# Nanobody design against an ArsR family transcriptional regulator

The target, an ArsR family transcriptional regulator from Pseudomonadota: MQTEPQLQEVLHALANRHRLMIIRWLADPKAHFPIQRDGDLTEDGVCVSFITDKTGLSQPTVTTHMQVLAKAGLVIPTRIKNWVYYRLNDAVAEQFLGELGALLRRS

The starting nanobody and first reference, numbered sequentially rather than by an antibody scheme: QVQLVESGGGLVQPGGSLRLSCAASGSISNIKYEGWYRQAPGEQRESVASMYSDGETAYADSVKGRFTISRDNAKNTVALQMNSLKPEDTAVYYCHALISSRGIPNNYWGQGTQVTVSS

Co-folded model of the target and the binder:
């Protein structure tokens, strides 16, 4: 069985209740966030200010969480004007699900 | 705590208008944002109109020019004026607010009001 550094990095990134909730929101951003003045919720992602408001954490703390998720490749940052927007990286999410599934199946 | 109650839904012909109202009651202190979402059967819920704490508004492309969100601070109500309604606007509409109380954010949702646009 191959446990790649990417798989371990993703598992570490998800091992936090705030980061799990953020990922849940980013998987369906139109259902969880208001319409943004700049940036499309799906194409560009969710503004860090909305993530901050929804978590109730400080913006530096949210930025740290987003950096952990981005380092694992789970989220993609996009800068528009003075703000950073985050969207789920579908390719990494699909690869992670495939690798985790292969790990856990006993065929 | 805060309670949101929608009203104004109903059946309307294509091209018609409806005005949804969302009355907020309770201890309302720091509204981060508020707005209207909709969900048609078998579809994802989507935001259609938003109002930010600075009073600016934003709309989904599918409703721009037809829908207008407004707030009456004296009545603690948020309204959605829906003009030129189309069958594709048929959905349950939900009022939403993110309100911070003593630094703790809480999401408040109304129960939903049905809007049916039928030819």
């Amino acid at each position: 069985m191959q446990t790649e550094p990417q798989l371990q990095e993703v598992l570490h990134a998800l091992a936090n209740r705030h980061r799990l909730m953020i990922i849940r929101w980013l998987a369906d951003p139109k259902a969880h966030f208001p319409i943004q003045r700049d940036g499309d919720l799906t194409e560009d992602g969710v503004c860090v200010s909305f993530i901050t408001d929804k978590t109730g954490l400080s913006q530096p703390t949210v930025t740290t969480h987003m950096q952990v998720l981005a380092k694992a490749g789970l989220v993609i940052p996009t800068r528009i004007k003075n703000w950073v927007y985050y969207r789920l990286n579908d390719a990494v999410a699909e690869q992670f699900l495939g690798e985790l599934g292969a790990l856990l199946r006993r065929s | 705590q805060v309670q949101l109650v929608e009203s104004g839904g109903g059946l309307v012909q294509p091209g018609g208008s409806l005005r949804l109202s969302c009355a907020a009651s309770g201890s309302i202190s720091n509204i981060k944002y508020e707005g209207w979402y909709r969900q048609a059967p078998g579809e994802q819920r989507e935001s259609v109109a938003s109002m930010y704490s600075d009073g600016e508004t934003a709309y989904a492309d599918s409703v721009k020019g037809r829908f207008t969100i407004s707030r009456d601070n004296a009545k603690n109500t948020v309204a959605l004026q829906m003009n030129s309604l189309k069958p594709e606007d048929t959905a349950v509409y939900y009022c939403h607010a993110l309100i911070s109380s003593r630094g703790i954010p809480n999401n408040y949702w109304g129960q939903g009001t049905q809007v049916t646009v039928s030819s």

Every structure and outcome here is a computational prediction, and none comes from an experiment.

## 1. Positions 32 and 105

Arginine in place of Lys32 in CDR1, with glycine in place of Pro105 in CDR3, is predicted to be strongly deleterious. In the reference, Lys32 only grazes the target's Asp53, while Pro105 rests on its Gly56. The mutant cannot be placed reliably on the target. Glycine may loosen CDR3, but neither replacement is tested alone.

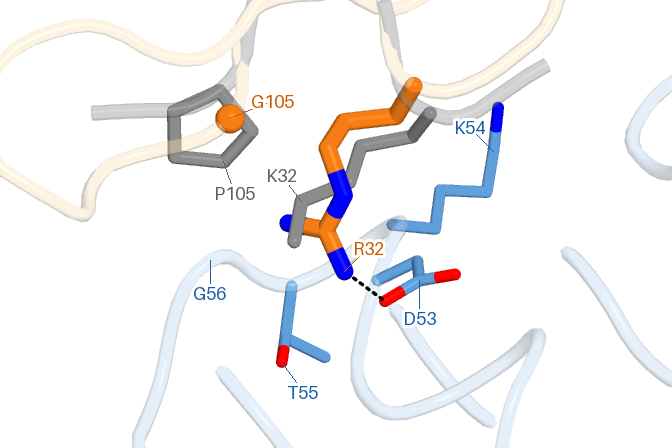
Positions 32 and 105 beside target Asp53 to Gly56, with old side chains in gray, new ones in orange and target residues in blue. Throughout, dashed lines are the polar contacts of just the one model drawn; the description keeps to bonds found in a majority of the models.

## 2. Positions 50 and 107

With glycine in place of Ser50 in CDR2 and tyrosine in place of Asn107 in CDR3, predicted binding is sharply reduced. Ser50 lies against target Pro34 and Ile35 and hydrogen-bonds to the Ile35 backbone, while Asn107 hydrogen-bonds to target Lys54. No dependable pose emerges, perhaps because both polar contacts are disturbed at once.

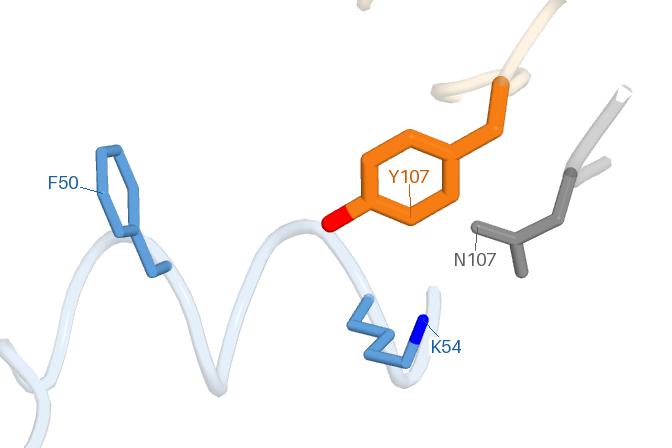
Tyrosine in place of Asn107, near target Phe50 and Lys54.

## 3. Position 56

Arginine in place of Glu56 in CDR2 is predicted to be deleterious. The glutamate forms a salt bridge with target Arg37. Arginine still touches that residue, but brings two positive charges together, the likely cause of the loss. The binder's Ser47 also gives up hydrogen bonds to the backbone of target Lys30 and Phe33, gaining one to Ile35.

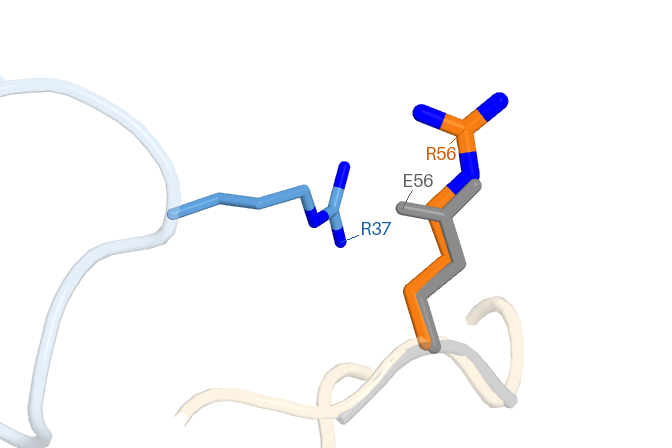
Arginine in place of Glu56, beside target Arg37.

## 4. Position 33

Proline in place of Tyr33 in CDR1 reduces predicted binding. The tyrosine ring sits against target Pro34 and Phe50, whereas proline makes no lasting contact. It is probably too short to reach this nonpolar patch.

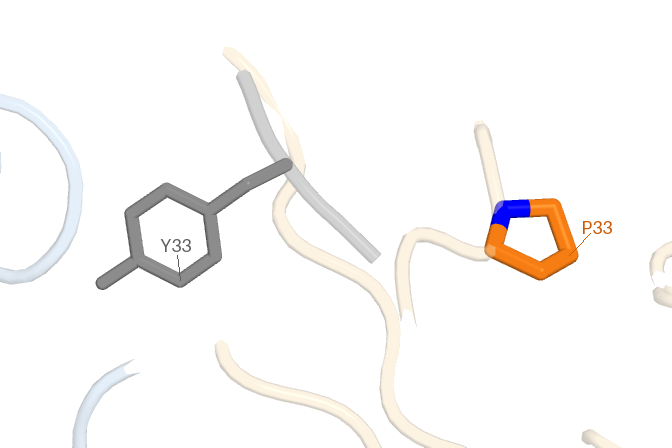
Proline in place of Tyr33, with the old binder laid onto the new pose and no target residue close enough to draw.

## 5. Position 33

Tryptophan in place of Tyr33 is predicted to be beneficial. It keeps the contacts with target Pro34 and Phe50 and extends to target Phe33 and Lys54, while the binder's Tyr52 now reaches Pro34 too. The larger ring seems to cover more of the nonpolar surface. This mutant becomes the reference.

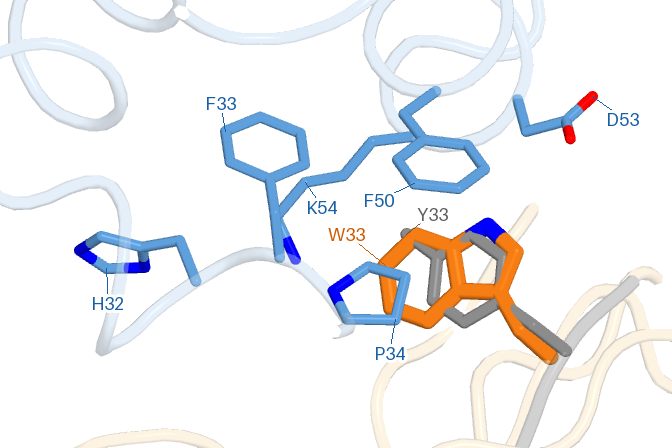
Tryptophan in place of Tyr33, among target Phe33, Pro34, Phe50 and Lys54.

## 6. Positions 58 and 107

Predicted binding is improved by proline in place of Ala58 in CDR2 together with aspartate in place of Asn107. Proline lies against target Ile35, as alanine does. Aspartate turns the hydrogen bond with target Lys54 into a salt bridge, although Trp33 of the binder loses touch with that lysine. The charge pair is a plausible source of the gain, but proline may contribute. Both replacements are carried forward.

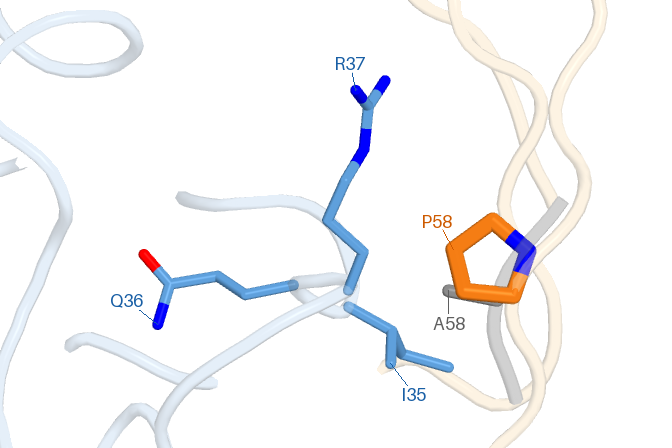
Proline in place of Ala58, beside target Ile35, Gln36 and Arg37.

## 7. Positions 52 and 59

Asparagine in place of Tyr52 and serine in place of Tyr59, both in CDR2, are together predicted to be neutral. Tyr52 touches target Pro34, Arg37 and Phe50 and hydrogen-bonds to the backbone of Ile35 and Arg37; asparagine keeps only the Phe50 contact. Either residue at 59 just brushes target Ile35. New contacts from the binder's Lys32 and Ser47 may compensate. The reference is unchanged.

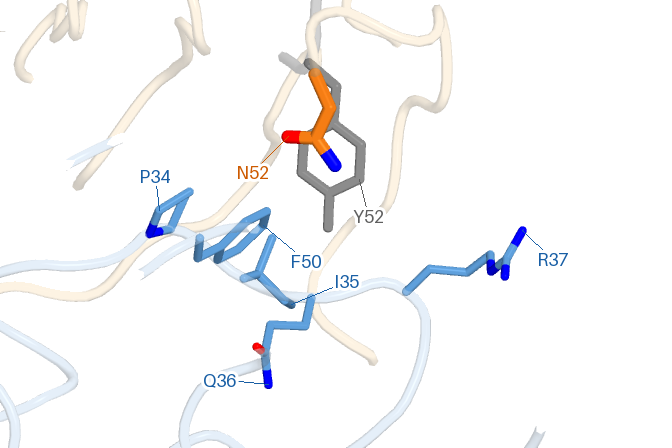
Asparagine in place of Tyr52, near target Pro34 to Arg37 and Phe50.

## 8. Positions 58 and 105

Methionine in place of Pro58, with asparagine in place of Pro105, leaves predicted binding essentially unchanged. Methionine retains the contact with target Ile35 and adds Arg37. Asparagine stays against target Gly56, trading proline's contact with Thr55 for a hydrogen bond to the Asp53 backbone. Neither proline appears indispensable, but the reference keeps both.

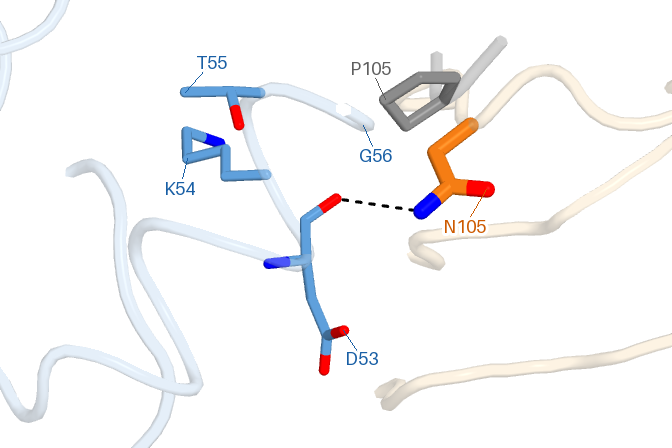
Asparagine in place of Pro105, beside target Asp53 to Gly56.

## 9. Position 107

Isoleucine in place of Asp107 is predicted to be strongly deleterious. The salt bridge with target Lys54 gives way to a glancing contact. Isoleucine can neither pair with the charge nor accept a side-chain hydrogen bond as the original asparagine does, which suggests that this lysine needs a polar partner.

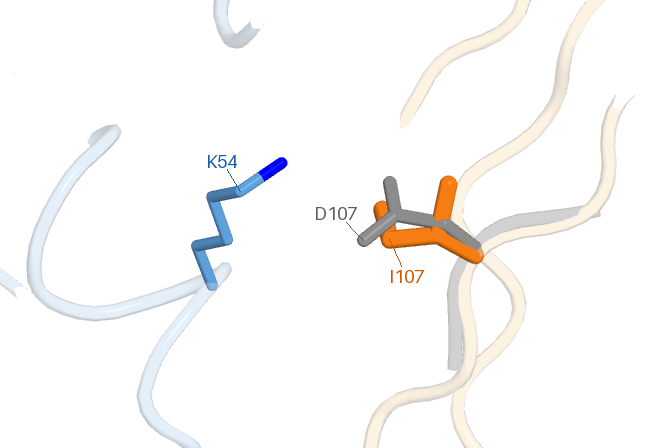
Isoleucine in place of Asp107, beside target Lys54.

## 10. Positions 103 and 105

Predicted binding is greatly reduced with tryptophan in place of Gly103 and leucine in place of Pro105, both in CDR3. Glycine skims target Gly56, whereas tryptophan finds no stable contact. Leucine meets target Lys54 instead of Thr55 and Gly56. The added bulk may shift the loop, though the two effects cannot be separated.

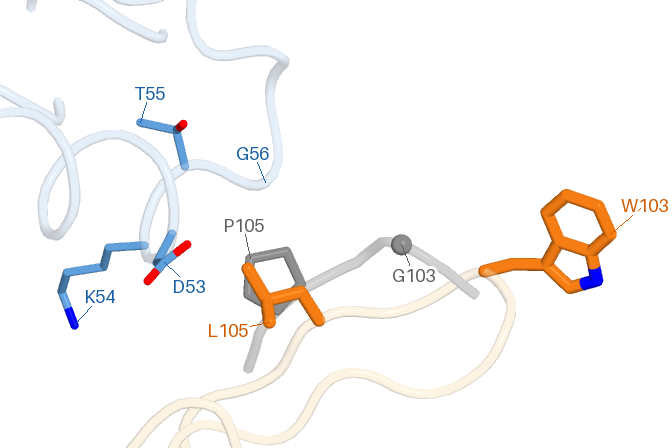
Tryptophan in place of Gly103 and leucine in place of Pro105, near target Asp53 to Gly56.

## 11. Positions 105 and 107

Histidine in place of Pro105, combined with arginine in place of Asp107, is predicted to be highly deleterious. The binding pose becomes uncertain, so new contacts cannot be read. Arginine would put a positive charge where aspartate pairs with target Lys54, and histidine may fit poorly where proline meets target Thr55 and Gly56.

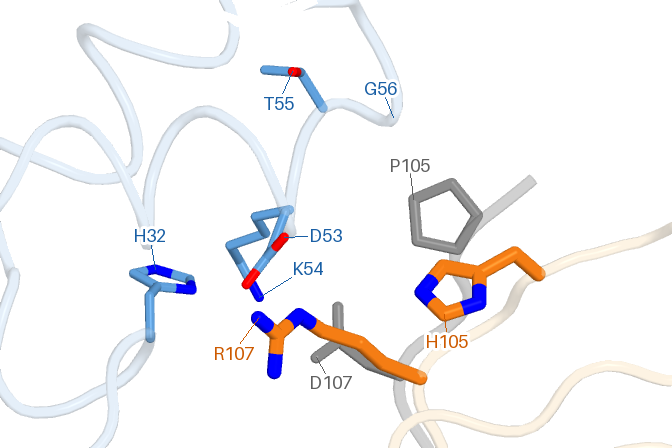
Histidine at 105 and arginine at 107, laid onto the reference pose near target His32 and Asp53 to Gly56.

## 12. Positions 33 and 105

With tyrosine in place of both Trp33 and Pro105, predicted binding is much reduced. Tyr33 keeps target Pro34 and Phe50 but lacks tryptophan's contacts with Phe33 and Asp53. Tyr105 leaves target Thr55 and Gly56 and hardly reaches Asp53. A new salt bridge from the binder's Lys32 to Asp53 does not make up for this. The loss exceeds the gain in mutant 5, suggesting that Tyr105 carries a cost of its own.

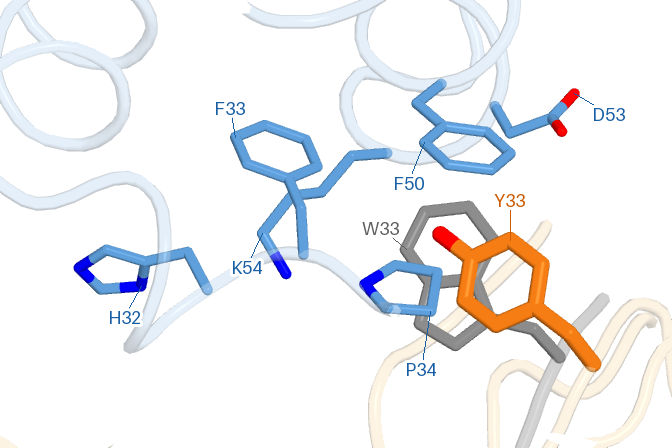
Tyrosine in place of Trp33, near target Phe33, Pro34, Phe50 and Asp53.

## 13. Positions 33 and 50

Serine in place of Trp33 and leucine in place of Ser50 are jointly predicted to be strongly deleterious. The mutant has no trustworthy pose. Serine removes the ring that covers target Phe33, Pro34 and Phe50, while leucine lacks a hydroxyl to offer the target's Ile35 backbone and may crowd that loop. Either could be responsible.

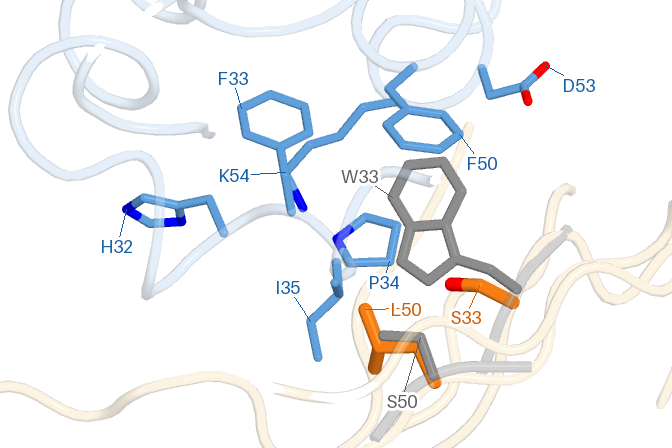
Serine at 33 and leucine at 50, laid onto the reference pose near target His32 to Ile35 and Phe50.

## 14. Positions 31 and 104

Leucine in place of Ile31 in CDR1, with tyrosine in place of Ile104 in CDR3, improves predicted binding. Neither isoleucine has a persistent target contact, nor does the leucine, and the tyrosine only brushes target Arg17 and Thr55. Elsewhere, the binder's Glu34 gains target Pro34 and its Tyr37 gains target His32 and Phe33, while Trp33 loses target Phe33, Pro34 and Phe50. The contacts do not clearly explain the gain. This mutant is the new reference.

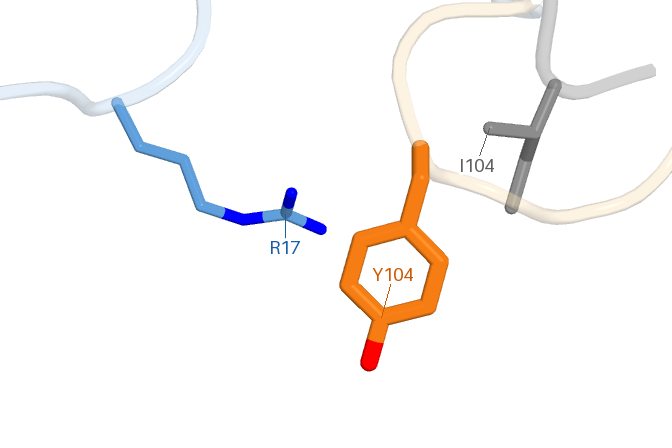
Tyrosine in place of Ile104 near target Arg17, with the old binder laid onto the new pose.

## 15. Positions 50 and 107

Leucine in place of Ser50, paired with tryptophan in place of Asp107, is predicted to be severely deleterious. No reliable complex is modelled. Large nonpolar groups replace the residues that hydrogen-bond to the target's Ile35 backbone and form the salt bridge with its Lys54. As mutant 9 suggests, losing the aspartate could be enough.

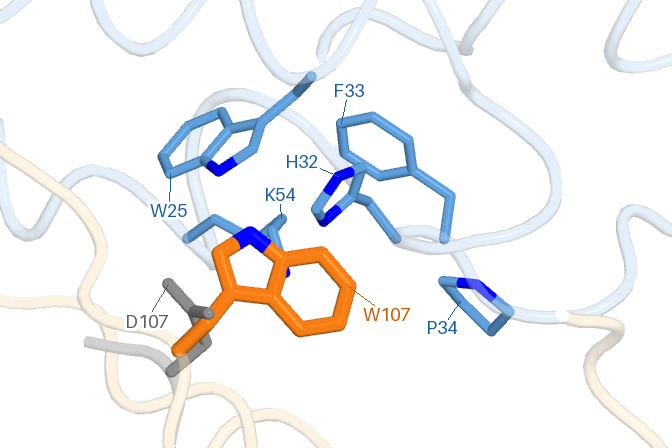
Tryptophan in place of Asp107, laid onto the reference pose near target Trp25, His32 to Pro34 and Lys54.

## 16. Positions 56 and 98

Aspartate in place of Glu56, with isoleucine in place of Leu98 in CDR3, sharply reduces predicted binding. The shorter acid keeps the salt bridge with target Arg37 but no longer packs against it. Residue 98 moves from target Asp53 to Lys54. In the framework, Tyr37 loses packing against target His32 and Phe33, and Gln44 its hydrogen bond to target Asp28. Side-chain length and branching seem to matter, though it is unclear which replacement costs more.

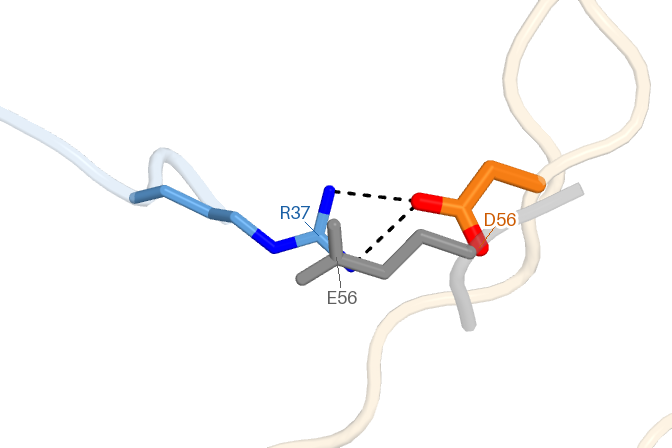
Aspartate in place of Glu56, beside target Arg37.

## 17. Positions 56 and 104

The combination of lysine in place of Glu56 and isoleucine in place of Tyr104 is predicted to be deleterious. Lysine sets a like charge against target Arg37, as arginine does in mutant 3, and isoleucine drops the faint contacts with target Arg17 and Thr55. The binder's Trp33 regains target Phe33, Pro34 and Phe50, but several other contacts fade. Repulsion probably explains at least part of the loss.

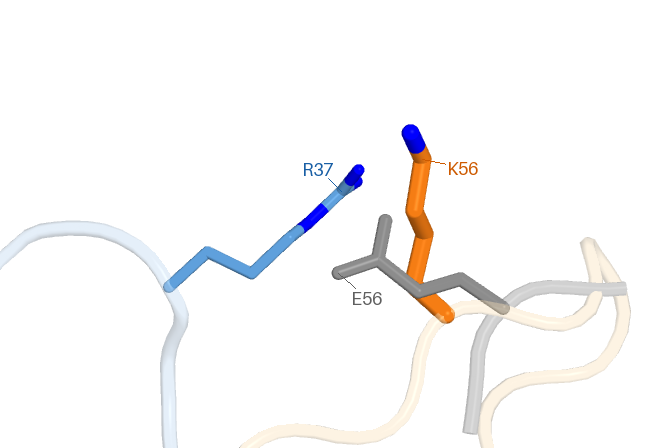
Lysine in place of Glu56, beside target Arg37.

## 18. Positions 98 and 104

Predicted binding is greatly reduced by tyrosine in place of Leu98 with phenylalanine in place of Tyr104. The mutant's pose is too uncertain to interpret. A ring may be too large where leucine meets target Asp53, although removing the hydroxyl at 104, near target Arg17 and Thr55, could also matter.

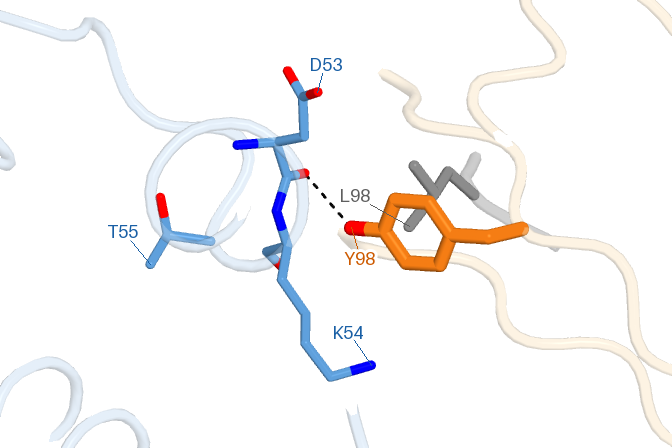
Tyrosine in place of Leu98, near target Asp53, Lys54 and Thr55.

## The resulting design

Mutant 14 is the best overall, with a confidently modelled interface and predicted binding greatly improved over the start. It carries Leu31, Trp33, Pro58, Tyr104 and Asp107.

Its sequence: QVQLVESGGGLVQPGGSLRLSCAASGSISNLKWEGWYRQAPGEQRESVASMYSDGETPYADSVKGRFTISRDNAKNTVALQMNSLKPEDTAVYYCHALISSRGYPNDYWGQGTQVTVSS

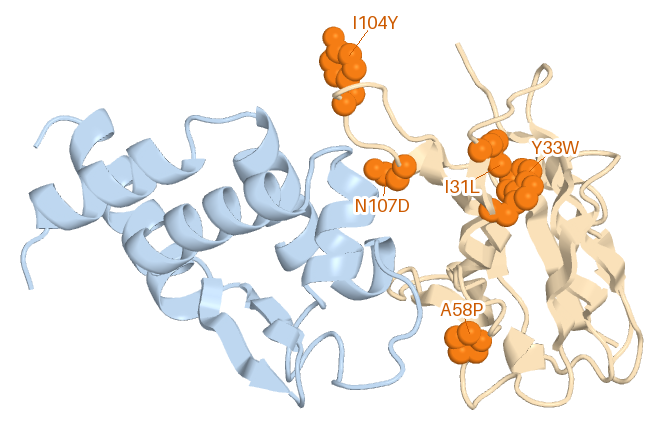
The final complex, with the target in pale blue, the binder in pale orange and side chains that differ from the start as orange spheres.

## What the target wants from a binder

The predictions favor acidic partners for two basic target residues. Lys54 pairs with the binder's Asp107, and Arg37 with its Asp54 and Glu56.

The target's stretch from Ala31 to Ile35 takes both packing and backbone hydrogen bonds, supplied by framework Tyr37, Arg45 and Ser47, with Glu34, Ser50, Tyr52 and Pro58 from the CDRs. Framework Gln44 adds a hydrogen bond to target Asp28. In CDR3, Leu98 rests on target Asp53, Pro105 now lies against target Trp25, and Asn106 hydrogen-bonds to the backbone of target Asp53 and Lys54.

At binder position 33, tryptophan is favored over tyrosine and tyrosine over proline, although Trp33 is not among the final design's main contacts. Leu31 and Tyr104 are favored as a pair, and positions 52, 58 and 59 appear tolerant.

The clearest things to avoid are a positive charge at 56 and a nonpolar residue at 107. On the weaker evidence of paired replacements, the predictions also favor keeping Ser50, Leu98 and Gly103, and using proline or asparagine at 105 rather than glycine or a bulky side chain.